# Editing an antibody against a DUF1491 protein

An arginine stands on a helix of the target, a bacterial DUF1491 domain-containing protein, where it can donate hydrogen bonds to an approaching antibody. Acidic loops lie elsewhere in the site. All structures and binding outcomes here come from computation, not measurement.

Target sequence: MIIELKSEILINAGIRAAERNFTNAYVTKRGDSEAGAIFVKVDTLDGYAKLFTRNLKYDLINENDVVEFVNLYPDKKLQNIDIDKRITKEIQIDSDCWIVEIEDKEGRNPFQNLNC

Starting antibody Fv: VH: EVKLVESGGGLVQPGGSLSLSCAASGFIFRAYSMTWVRQPPGKALEWLALIRSKKQGETTEYSASVKGRFTISRDNSQSILYLQMNALRAEDSATYYCTRLKGRSFSFAYWGQGTTLTVSS VL: DIQMTQSPASLSVSVGETVTITCRATKNIKESLAWYQQKQGRSPQLLVYAADLEHDGVPSRFSGSGSGTQFSLRINSLQSEDFGNYYCQHNNDGSHTFGGGTKLEIK

Predicted starting complex, target first:
Amino acid sequence: MIIELKSEILINAGIRAAERNFTNAYVTKRGDSEAGAIFVKVDTLDGYAKLFTRNLKYDLINENDVVEFVNLYPDKKLQNIDIDKRITKEIQIDSDCWIVEIEDKEGRNPFQNLNC
Amino acid sequence: EVKLVESGGGLVQPGGSLSLSCAASGFIFRAYSMTWVRQPPGKALEWLALIRSKKQGETTEYSASVKGRFTISRDNSQSILYLQMNALRAEDSATYYCTRLKGRSFSFAYWGQGTTLTVSS
Amino acid sequence: DIQMTQSPASLSVSVGETVTITCRATKNIKESLAWYQQKQGRSPQLLVYAADLEHDGVPSRFSGSGSGTQFSLRINSLQSEDFGNYYCQHNNDGSHTFGGGTKLEIK
Repeated sequence: MIIELKSEILINAGIRAAERNFTNAYVTKRGDSEAGAIFVKVDTLDGYAKLFTRNLKYDLINENDVVEFVNLYPDKKLQNIDIDKRITKEIQIDSDCWIVEIEDKEGRNPFQNLNC
Repeated sequence: EVKLVESGGGLVQPGGSLSLSCAASGFIFRAYSMTWVRQPPGKALEWLALIRSKKQGETTEYSASVKGRFTISRDNSQSILYLQMNALRAEDSATYYCTRLKGRSFSFAYWGQGTTLTVSS
Repeated sequence: DIQMTQSPASLSVSVGETVTITCRATKNIKESLAWYQQKQGRSPQLLVYAADLEHDGVPSRFSGSGSGTQFSLRINSLQSEDFGNYYCQHNNDGSHTFGGGTKLEIK
């Protein structure tokens, strides 16, 4: 099984997942269509945000082509400005990355487990 | 998931040659820069060679310690990274790791388990 | 050529303590520095890149800092699984030098 899903396909799937859940999601920076890293900011609309990226860890059998995104700061509550600083630096380091911004009061990430 | 598996290590006489390979899976291999790093027993890590992604022209860089003796190459169709090592010396004895860079950041984000080379008379 | 000097060479500490490991470059490398952890018998693992960005899945007790020629890795509230070797690495395009390592041991 090919697990090498192109980044743009994942982005499109995530945007469609957000649309099905009536969640505002925007691609604020396009990246490399094949292998660009993907960062998803979820603004909880209270001055804070979460930041997710694609889970590339091992052990995982993706029998159903499910792609996981994991919270980069699962133990912290970070302000928008701190998340934006990280995003700005990630773009500076790797211009091929994609940035998606989502607005959701409950911090839900429609990208979190994508069926492709 | 990213998986890197090195092979080809063994026992070689000084002056000999050996080719290492690294089988890659779980990512679009051609889109990433790859490196080799070694570690002699009980000693620090030493970067050896880098080969860039297909989009970056697959250009190579070598540390001074191996330039002229080692050649890094890649087969993007089979997702295999290679290290050809010639004129081997005792100080080349080490565990050799295949690594993948983290995007364009030149940080070595993913590592194989290593393959061991021993050069002895 | 840019050389990386790591200190201390070894450190003996107890679980729960906070430690700081430093790395010094012979030339300004801006923020182009990474930190790696290597446990006994295992492959290295990336902890921090670009001086202060945590790699995916790294516990929050690890943090990097610094720029220019002086860099630090801080480990708060050490856990038993944190003992091992730590390496810094200069990683500008064209130069990829590792420091000599710091061995972190149980006191």

The prefixes H: and L: mark the antibody's heavy and light chains; unprefixed residues belong to the target. Numbering runs sequentially along each chain. Each candidate is built from and compared with the baseline, the best design so far, which changes only when a candidate outranks it.

## The helix and the acidic loops

The first candidate changes H:tyrosine 32 to phenylalanine and L:leucine 53 to methionine. It ranks lower. In CDR-H1, phenylalanine still rests against Ala35 but lacks the hydroxyl that bonded to its backbone. In CDR-L2, methionine keeps leucine's contacts with Arg86, Lys89 and Glu90 and adds Ile93. H:Arg104 also packs less against Asp96. The missing hydrogen bond is one plausible cost.

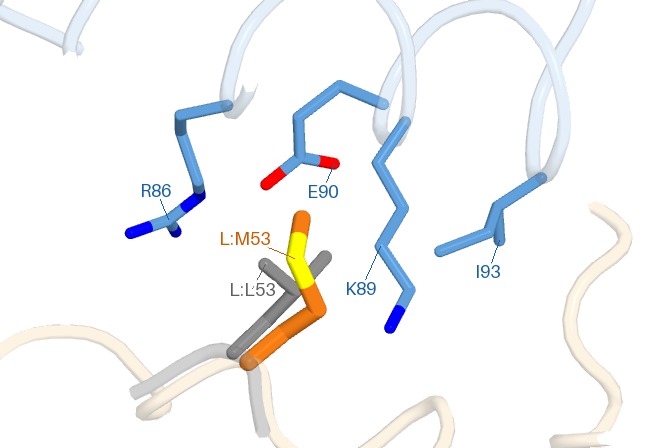
L:leucine 53 to methionine beside Arg86, Lys89, Glu90 and Ile93, with the old side chain gray, the new one orange and target residues blue. Here and below, any dashes link polar atoms that lie close in one sampled model; the discussion ignores those that don't recur across predictions.

Changing H:arginine 104 to aspartate and L:aspartate 56 to tyrosine leaves predicted affinity about level. The CDR-H3 arginine formed a salt bridge with Asp96; aspartate instead brings negative charge near Asp94 and Asp96, while hydrogen bonding to Ser95. L:Tyr56 keeps the Thr53 contact, reaches Val70 and bonds to Asn55. These gains may offset the repulsion.

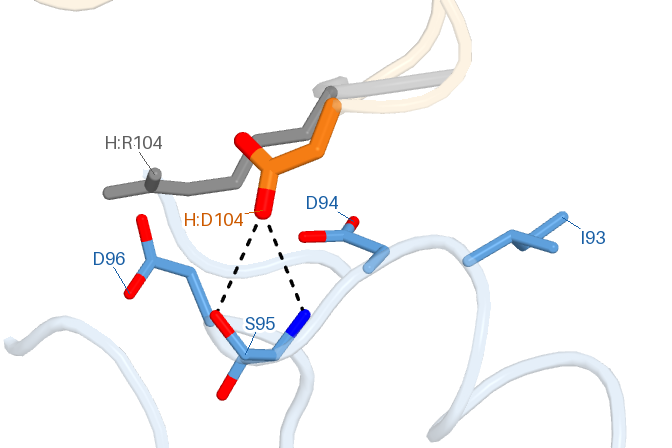
H:arginine 104 to aspartate near Asp94, Ser95 and Asp96.

With L:tyrosine 49 to methionine and L:glutamate 54 to histidine, the modelled interaction gets much weaker. The framework tyrosine bonded to Arg86 and Glu90 and lay against Glu90 and Ile93, while the backbone of L:Glu54 bonded to Arg86. The new complex cannot be placed reliably, but losing tyrosine's ring and hydroxyl is a likely liability.

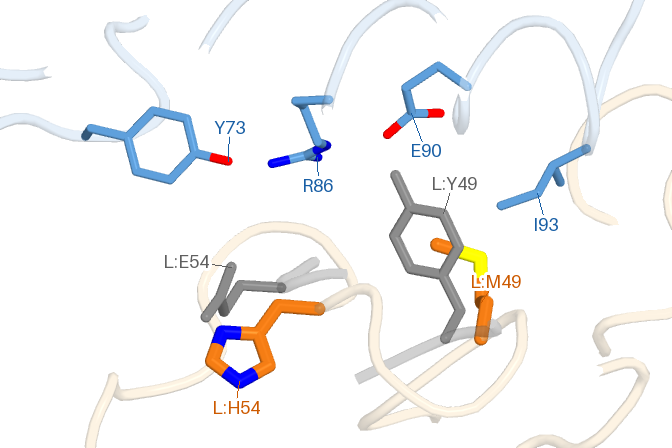
L:tyrosine 49 to methionine and L:glutamate 54 to histidine, with Tyr73, Arg86, Glu90 and Ile93.

Next come H:lysine 55 to arginine, H:arginine 104 to tyrosine, L:leucine 53 to tyrosine and L:glutamate 54 to tryptophan. This candidate ranks far lower. The old heavy-chain residues paired with Asp32 and Asp96, and the light-chain pair met the helix. Bulky rings might crowd that helix, though no dependable structure emerges to check.

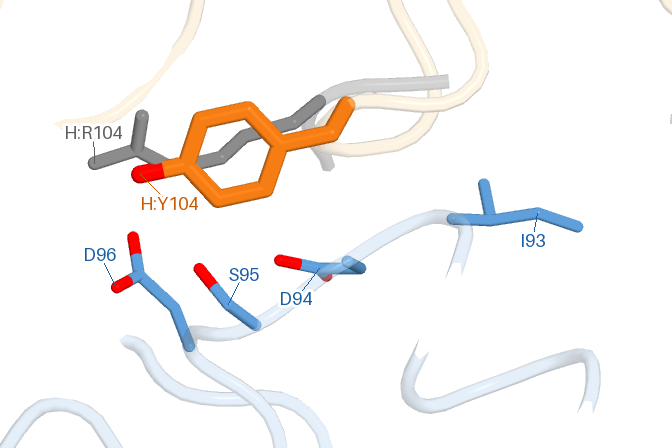
H:arginine 104 to tyrosine, laid onto the baseline pose near Asp94 and Asp96.

Pairing H:phenylalanine 27 to tryptophan with L:glutamate 54 to proline makes little difference to predicted binding. Where phenylalanine grazed Glu4, tryptophan bonds to it through the backbone. Proline only brushes Arg86, losing the backbone bond there, so the effects may cancel.

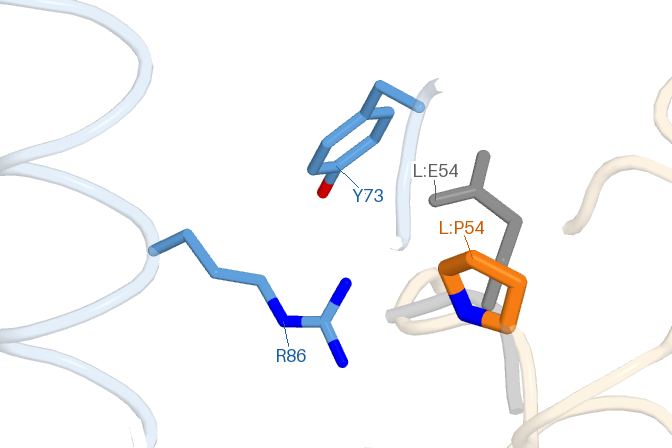
L:glutamate 54 to proline beside Tyr73 and Arg86.

After H:arginine 104 to lysine and L:histidine 55 to phenylalanine, the ranking is essentially unchanged. Lysine preserves the positive charge, the contacts with Asp94 and Asp96, and the Asp96 salt bridge. Neither residue at L:55 consistently reaches the target.

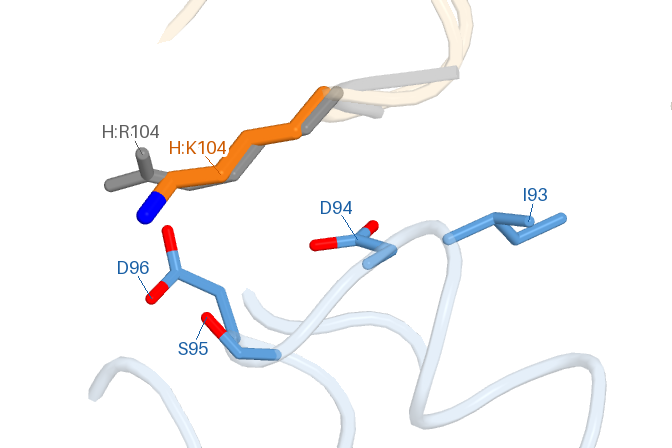
H:arginine 104 to lysine near Asp94 and Asp96.

## Charge pairs across the site

The combination of H:arginine 30 to serine and L:glutamate 31 to glycine is predicted to impair binding. Arginine paired with Glu34, and the CDR-L1 glutamate with Lys89. Both replacements are short and neutral and lose contact, suggesting that at least one of these salt bridges matters.

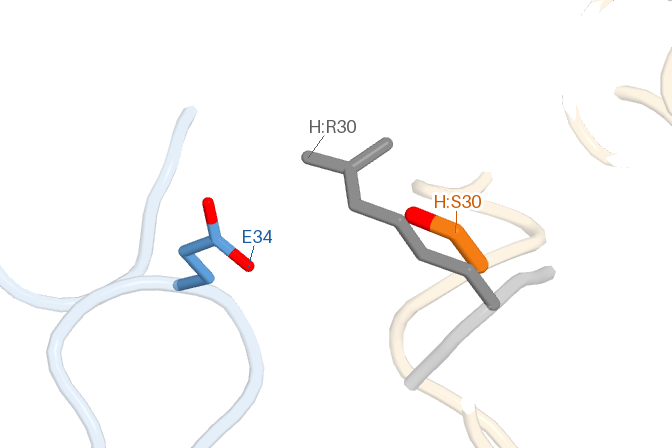
H:arginine 30 to serine beside Glu34.

Predicted affinity decreases with H:lysine 55 to arginine and H:serine 105 to methionine. In CDR-H2, arginine keeps the Asp32 salt bridge and adds Asp96, while methionine settles against Ile93, which serine only skimmed. The contacts look richer and do not explain the decline.

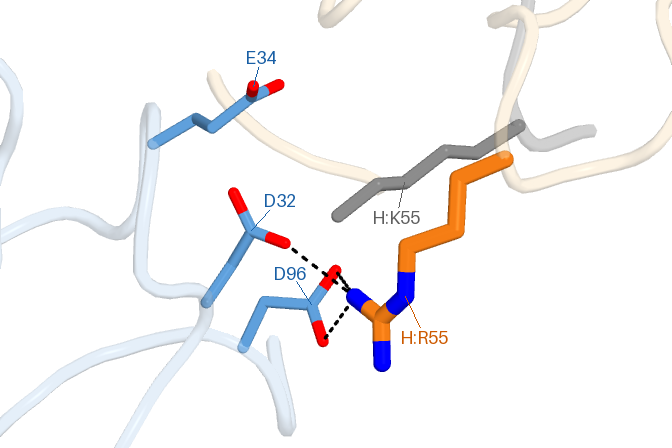
H:lysine 55 to arginine among Asp32, Glu34 and Asp96.

## CDR-H3 and CDR-L2

Another candidate combines H:phenylalanine 27 to tryptophan, H:glycine 103 to asparagine, H:tyrosine 110 to leucine and L:glutamate 54 to proline. It ranks higher and becomes the baseline. Asparagine rests against Asp94, which glycine hardly reached. Proline now retains the Arg86 backbone bond and lies against Tyr73, a suitable partner for its nonpolar ring.

H:Trp27 and H:Leu110 lose their predecessors' faint contacts with Glu4 and Leu56. H:Lys55 gains a salt bridge to Asp96, against which H:Arg104 packs less. The tryptophan and proline together were neutral earlier, so the CDR-H3 edits probably contribute, alone or in concert with them.

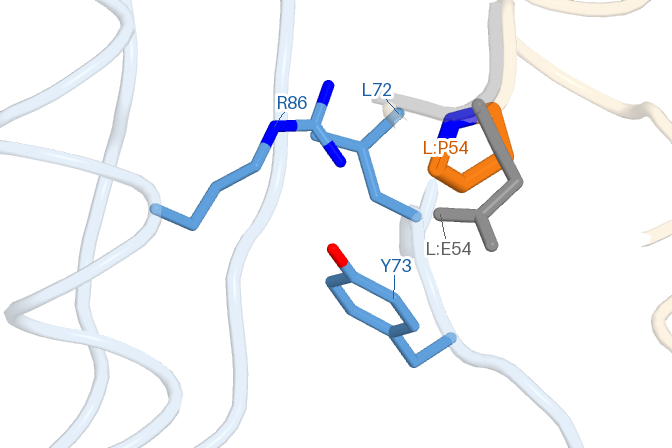
L:glutamate 54 to proline with Leu72, Tyr73 and Arg86.

Adding H:arginine 104 to lysine and H:phenylalanine 106 to tyrosine gives a better predicted binder, and both edits carry forward. Lysine only skims Ile93, Asp94 and Asp96, where arginine had the Asp96 salt bridge, and neither ring at H:106 holds a target contact. The contacts leave this gain unexplained.

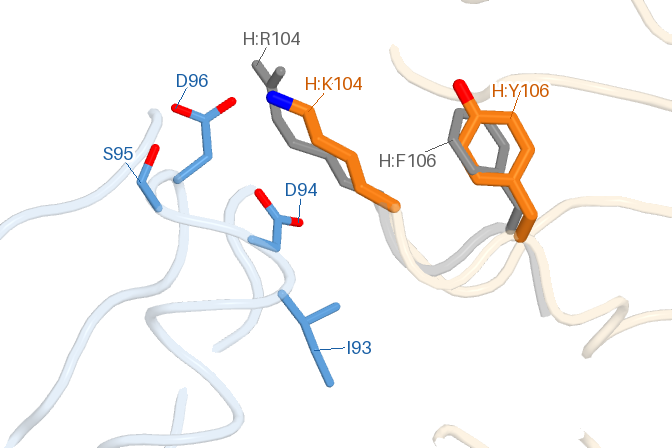
H:arginine 104 to lysine and H:phenylalanine 106 to tyrosine, with Ile93, Asp94 and Asp96.

With L:leucine 53 to methionine and L:aspartate 56 to alanine, predicted affinity holds roughly steady, so the baseline stays. Methionine adds Glu90 and Ile93 to leucine's contacts. Alanine trades firm contact with Thr53 for light touches on Thr53, Arg54, Val70 and Leu72. The antibody shifts: H:Gly26 bonds backbone to backbone with Ile3 and Glu4, and H:Arg100 pairs with Glu4. However, H:Ile28 leaves Glu4 and L:Tyr49 leaves Ile93, perhaps balancing the gains.

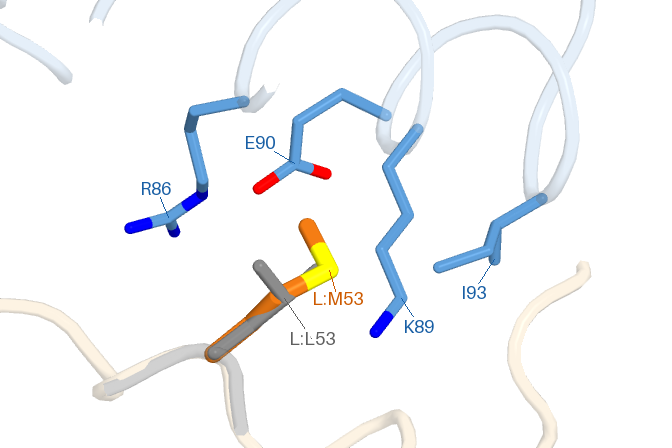
L:leucine 53 to methionine beside Arg86, Lys89, Glu90 and Ile93.

## The amino terminus, strands and helix

The edits H:glycine 26 to aspartate, H:lysine 55 to arginine, H:arginine 100 to lysine and L:leucine 53 to threonine yield a much poorer predicted binder. In the baseline, H:Gly26 has no lasting contact, H:Lys55 bridges Asp32 and Asp96, H:Arg100 grazes Leu56, and L:Leu53 lies against Arg86 and Lys89. The new arrangement is too uncertain to single out a cause.

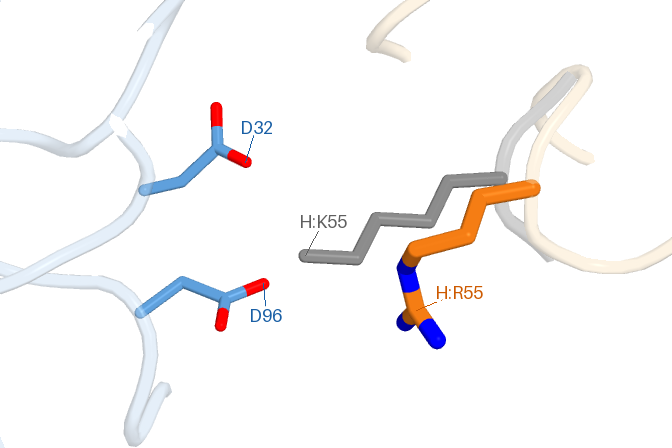
H:lysine 55 to arginine, laid onto the baseline pose near Asp32 and Asp96.

Combining H:isoleucine 28 to leucine, H:lysine 55 to tyrosine, L:proline 54 to alanine and L:histidine 55 to arginine sharply decreases predicted affinity. Isoleucine lay against Glu4 and Lys6, proline met Tyr73 and Arg86, and histidine made no regular contact. No trustworthy pose results, but neutral tyrosine cannot replace lysine's salt bridges to Asp32 and Asp96, a possible cause.

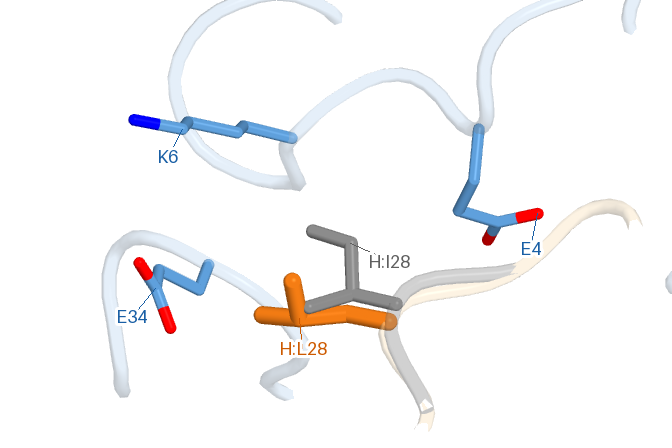
H:isoleucine 28 to leucine, laid onto the baseline pose near Glu4, Lys6 and Glu34.

With H:lysine 102 to tyrosine and L:aspartate 56 to alanine, the modelled interaction gets stronger, making this the new baseline. Tyrosine lightly meets Ala37, Phe39 and Thr53, a largely nonpolar patch that lysine did not engage. Alanine again exchanges firm Thr53 contact for light touches around it. The H:Gly26 and H:Arg100 bonds to the amino terminus reappear, with the same losses at H:Ile28 and L:Tyr49. Those changes brought no gain alongside L:Met53, so the tyrosine may help, or the methionine may have masked a benefit.

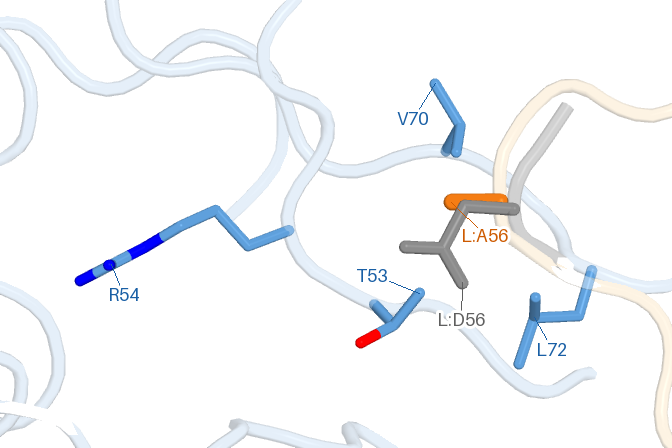
L:aspartate 56 to alanine among Thr53, Arg54, Val70 and Leu72.

Changing H:arginine 30 to asparagine and L:tyrosine 49 to glycine is predicted to impair binding severely. Asparagine removes a positive charge near Lys6 but reduces the Glu34 salt bridge to a glancing touch. Glycine gives up tyrosine's hydrogen bonds to Arg86 and Glu90 and its packing. Either loss could contribute.

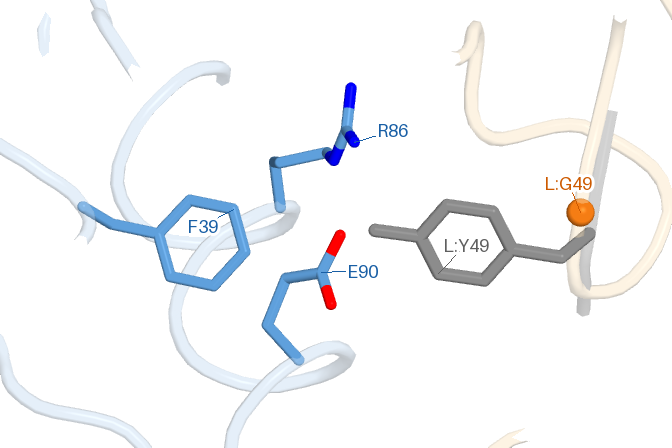
L:tyrosine 49 to glycine near Phe39, Arg86 and Glu90.

A candidate with H:tyrosine 32 to phenylalanine and H:tyrosine 102 to glutamine ranks lower. Both rings at H:32 simply rest against Ala35 here. Glutamine leaves the Phe39 patch and grazes Leu56. H:Ile28 gains contact with Glu34, but the H:Gly26 and H:Arg100 bonds vanish, suggesting that one or both tyrosines help position the heavy chain.

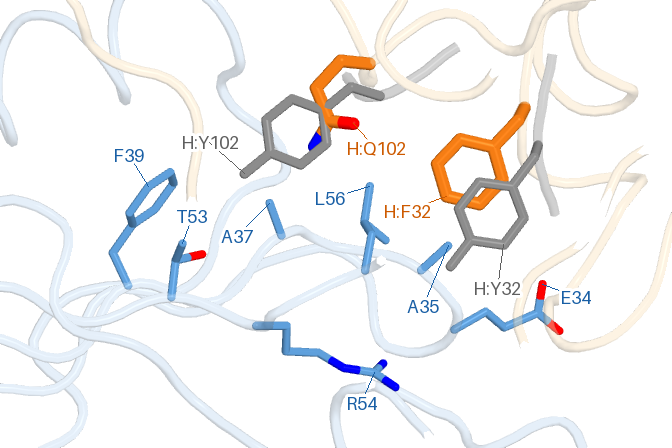
H:tyrosine 32 to phenylalanine and H:tyrosine 102 to glutamine, with Ala35, Ala37, Phe39, Thr53 and Leu56.

## The whole interface

The best design carries H:Trp27, H:Tyr102, H:Asn103, H:Lys104, H:Tyr106, H:Leu110, L:Pro54 and L:Ala56. It ranks far higher than the start, and its interface is predicted with confidence.

Final sequence: VH: EVKLVESGGGLVQPGGSLSLSCAASGWIFRAYSMTWVRQPPGKALEWLALIRSKKQGETTEYSASVKGRFTISRDNSQSILYLQMNALRAEDSATYYCTRLYNKSYSFALWGQGTTLTVSS VL: DIQMTQSPASLSVSVGETVTITCRATKNIKESLAWYQQKQGRSPQLLVYAADLPHAGVPSRFSGSGSGTQFSLRINSLQSEDFGNYYCQHNNDGSHTFGGGTKLEIK

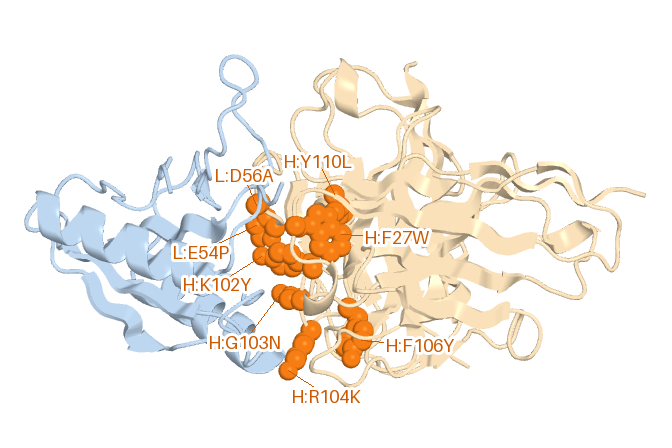
The final complex, with the target pale blue, the antibody pale orange and side chains that differ from the start as orange spheres.

At the helix, the predictions favor L:Tyr49 bonding to Arg86 and Glu90, acidic L:Glu31 and L:Asp52 facing Lys89, and the nonpolar L:Ala50, L:Leu53 and L:Pro54 against Ile93, Arg86 and Tyr73. At the acidic loops they favor positive partners: H:Arg30 for Glu34, H:Lys55 for Asp32, H:Arg100 for Glu4 and, less strictly, H:Lys104 for Asp96. The leading model also pairs the H:Gly26 backbone with Ile3 and Glu4, and has tyrosines at H:32 and H:102 and a small residue at L:56.

The predictions argue against replacing L:Tyr49, H:Arg30, H:Lys55 or H:Tyr32. Every candidate that does so ranks lower, even with a conservative swap, although each carries other edits that may share the blame.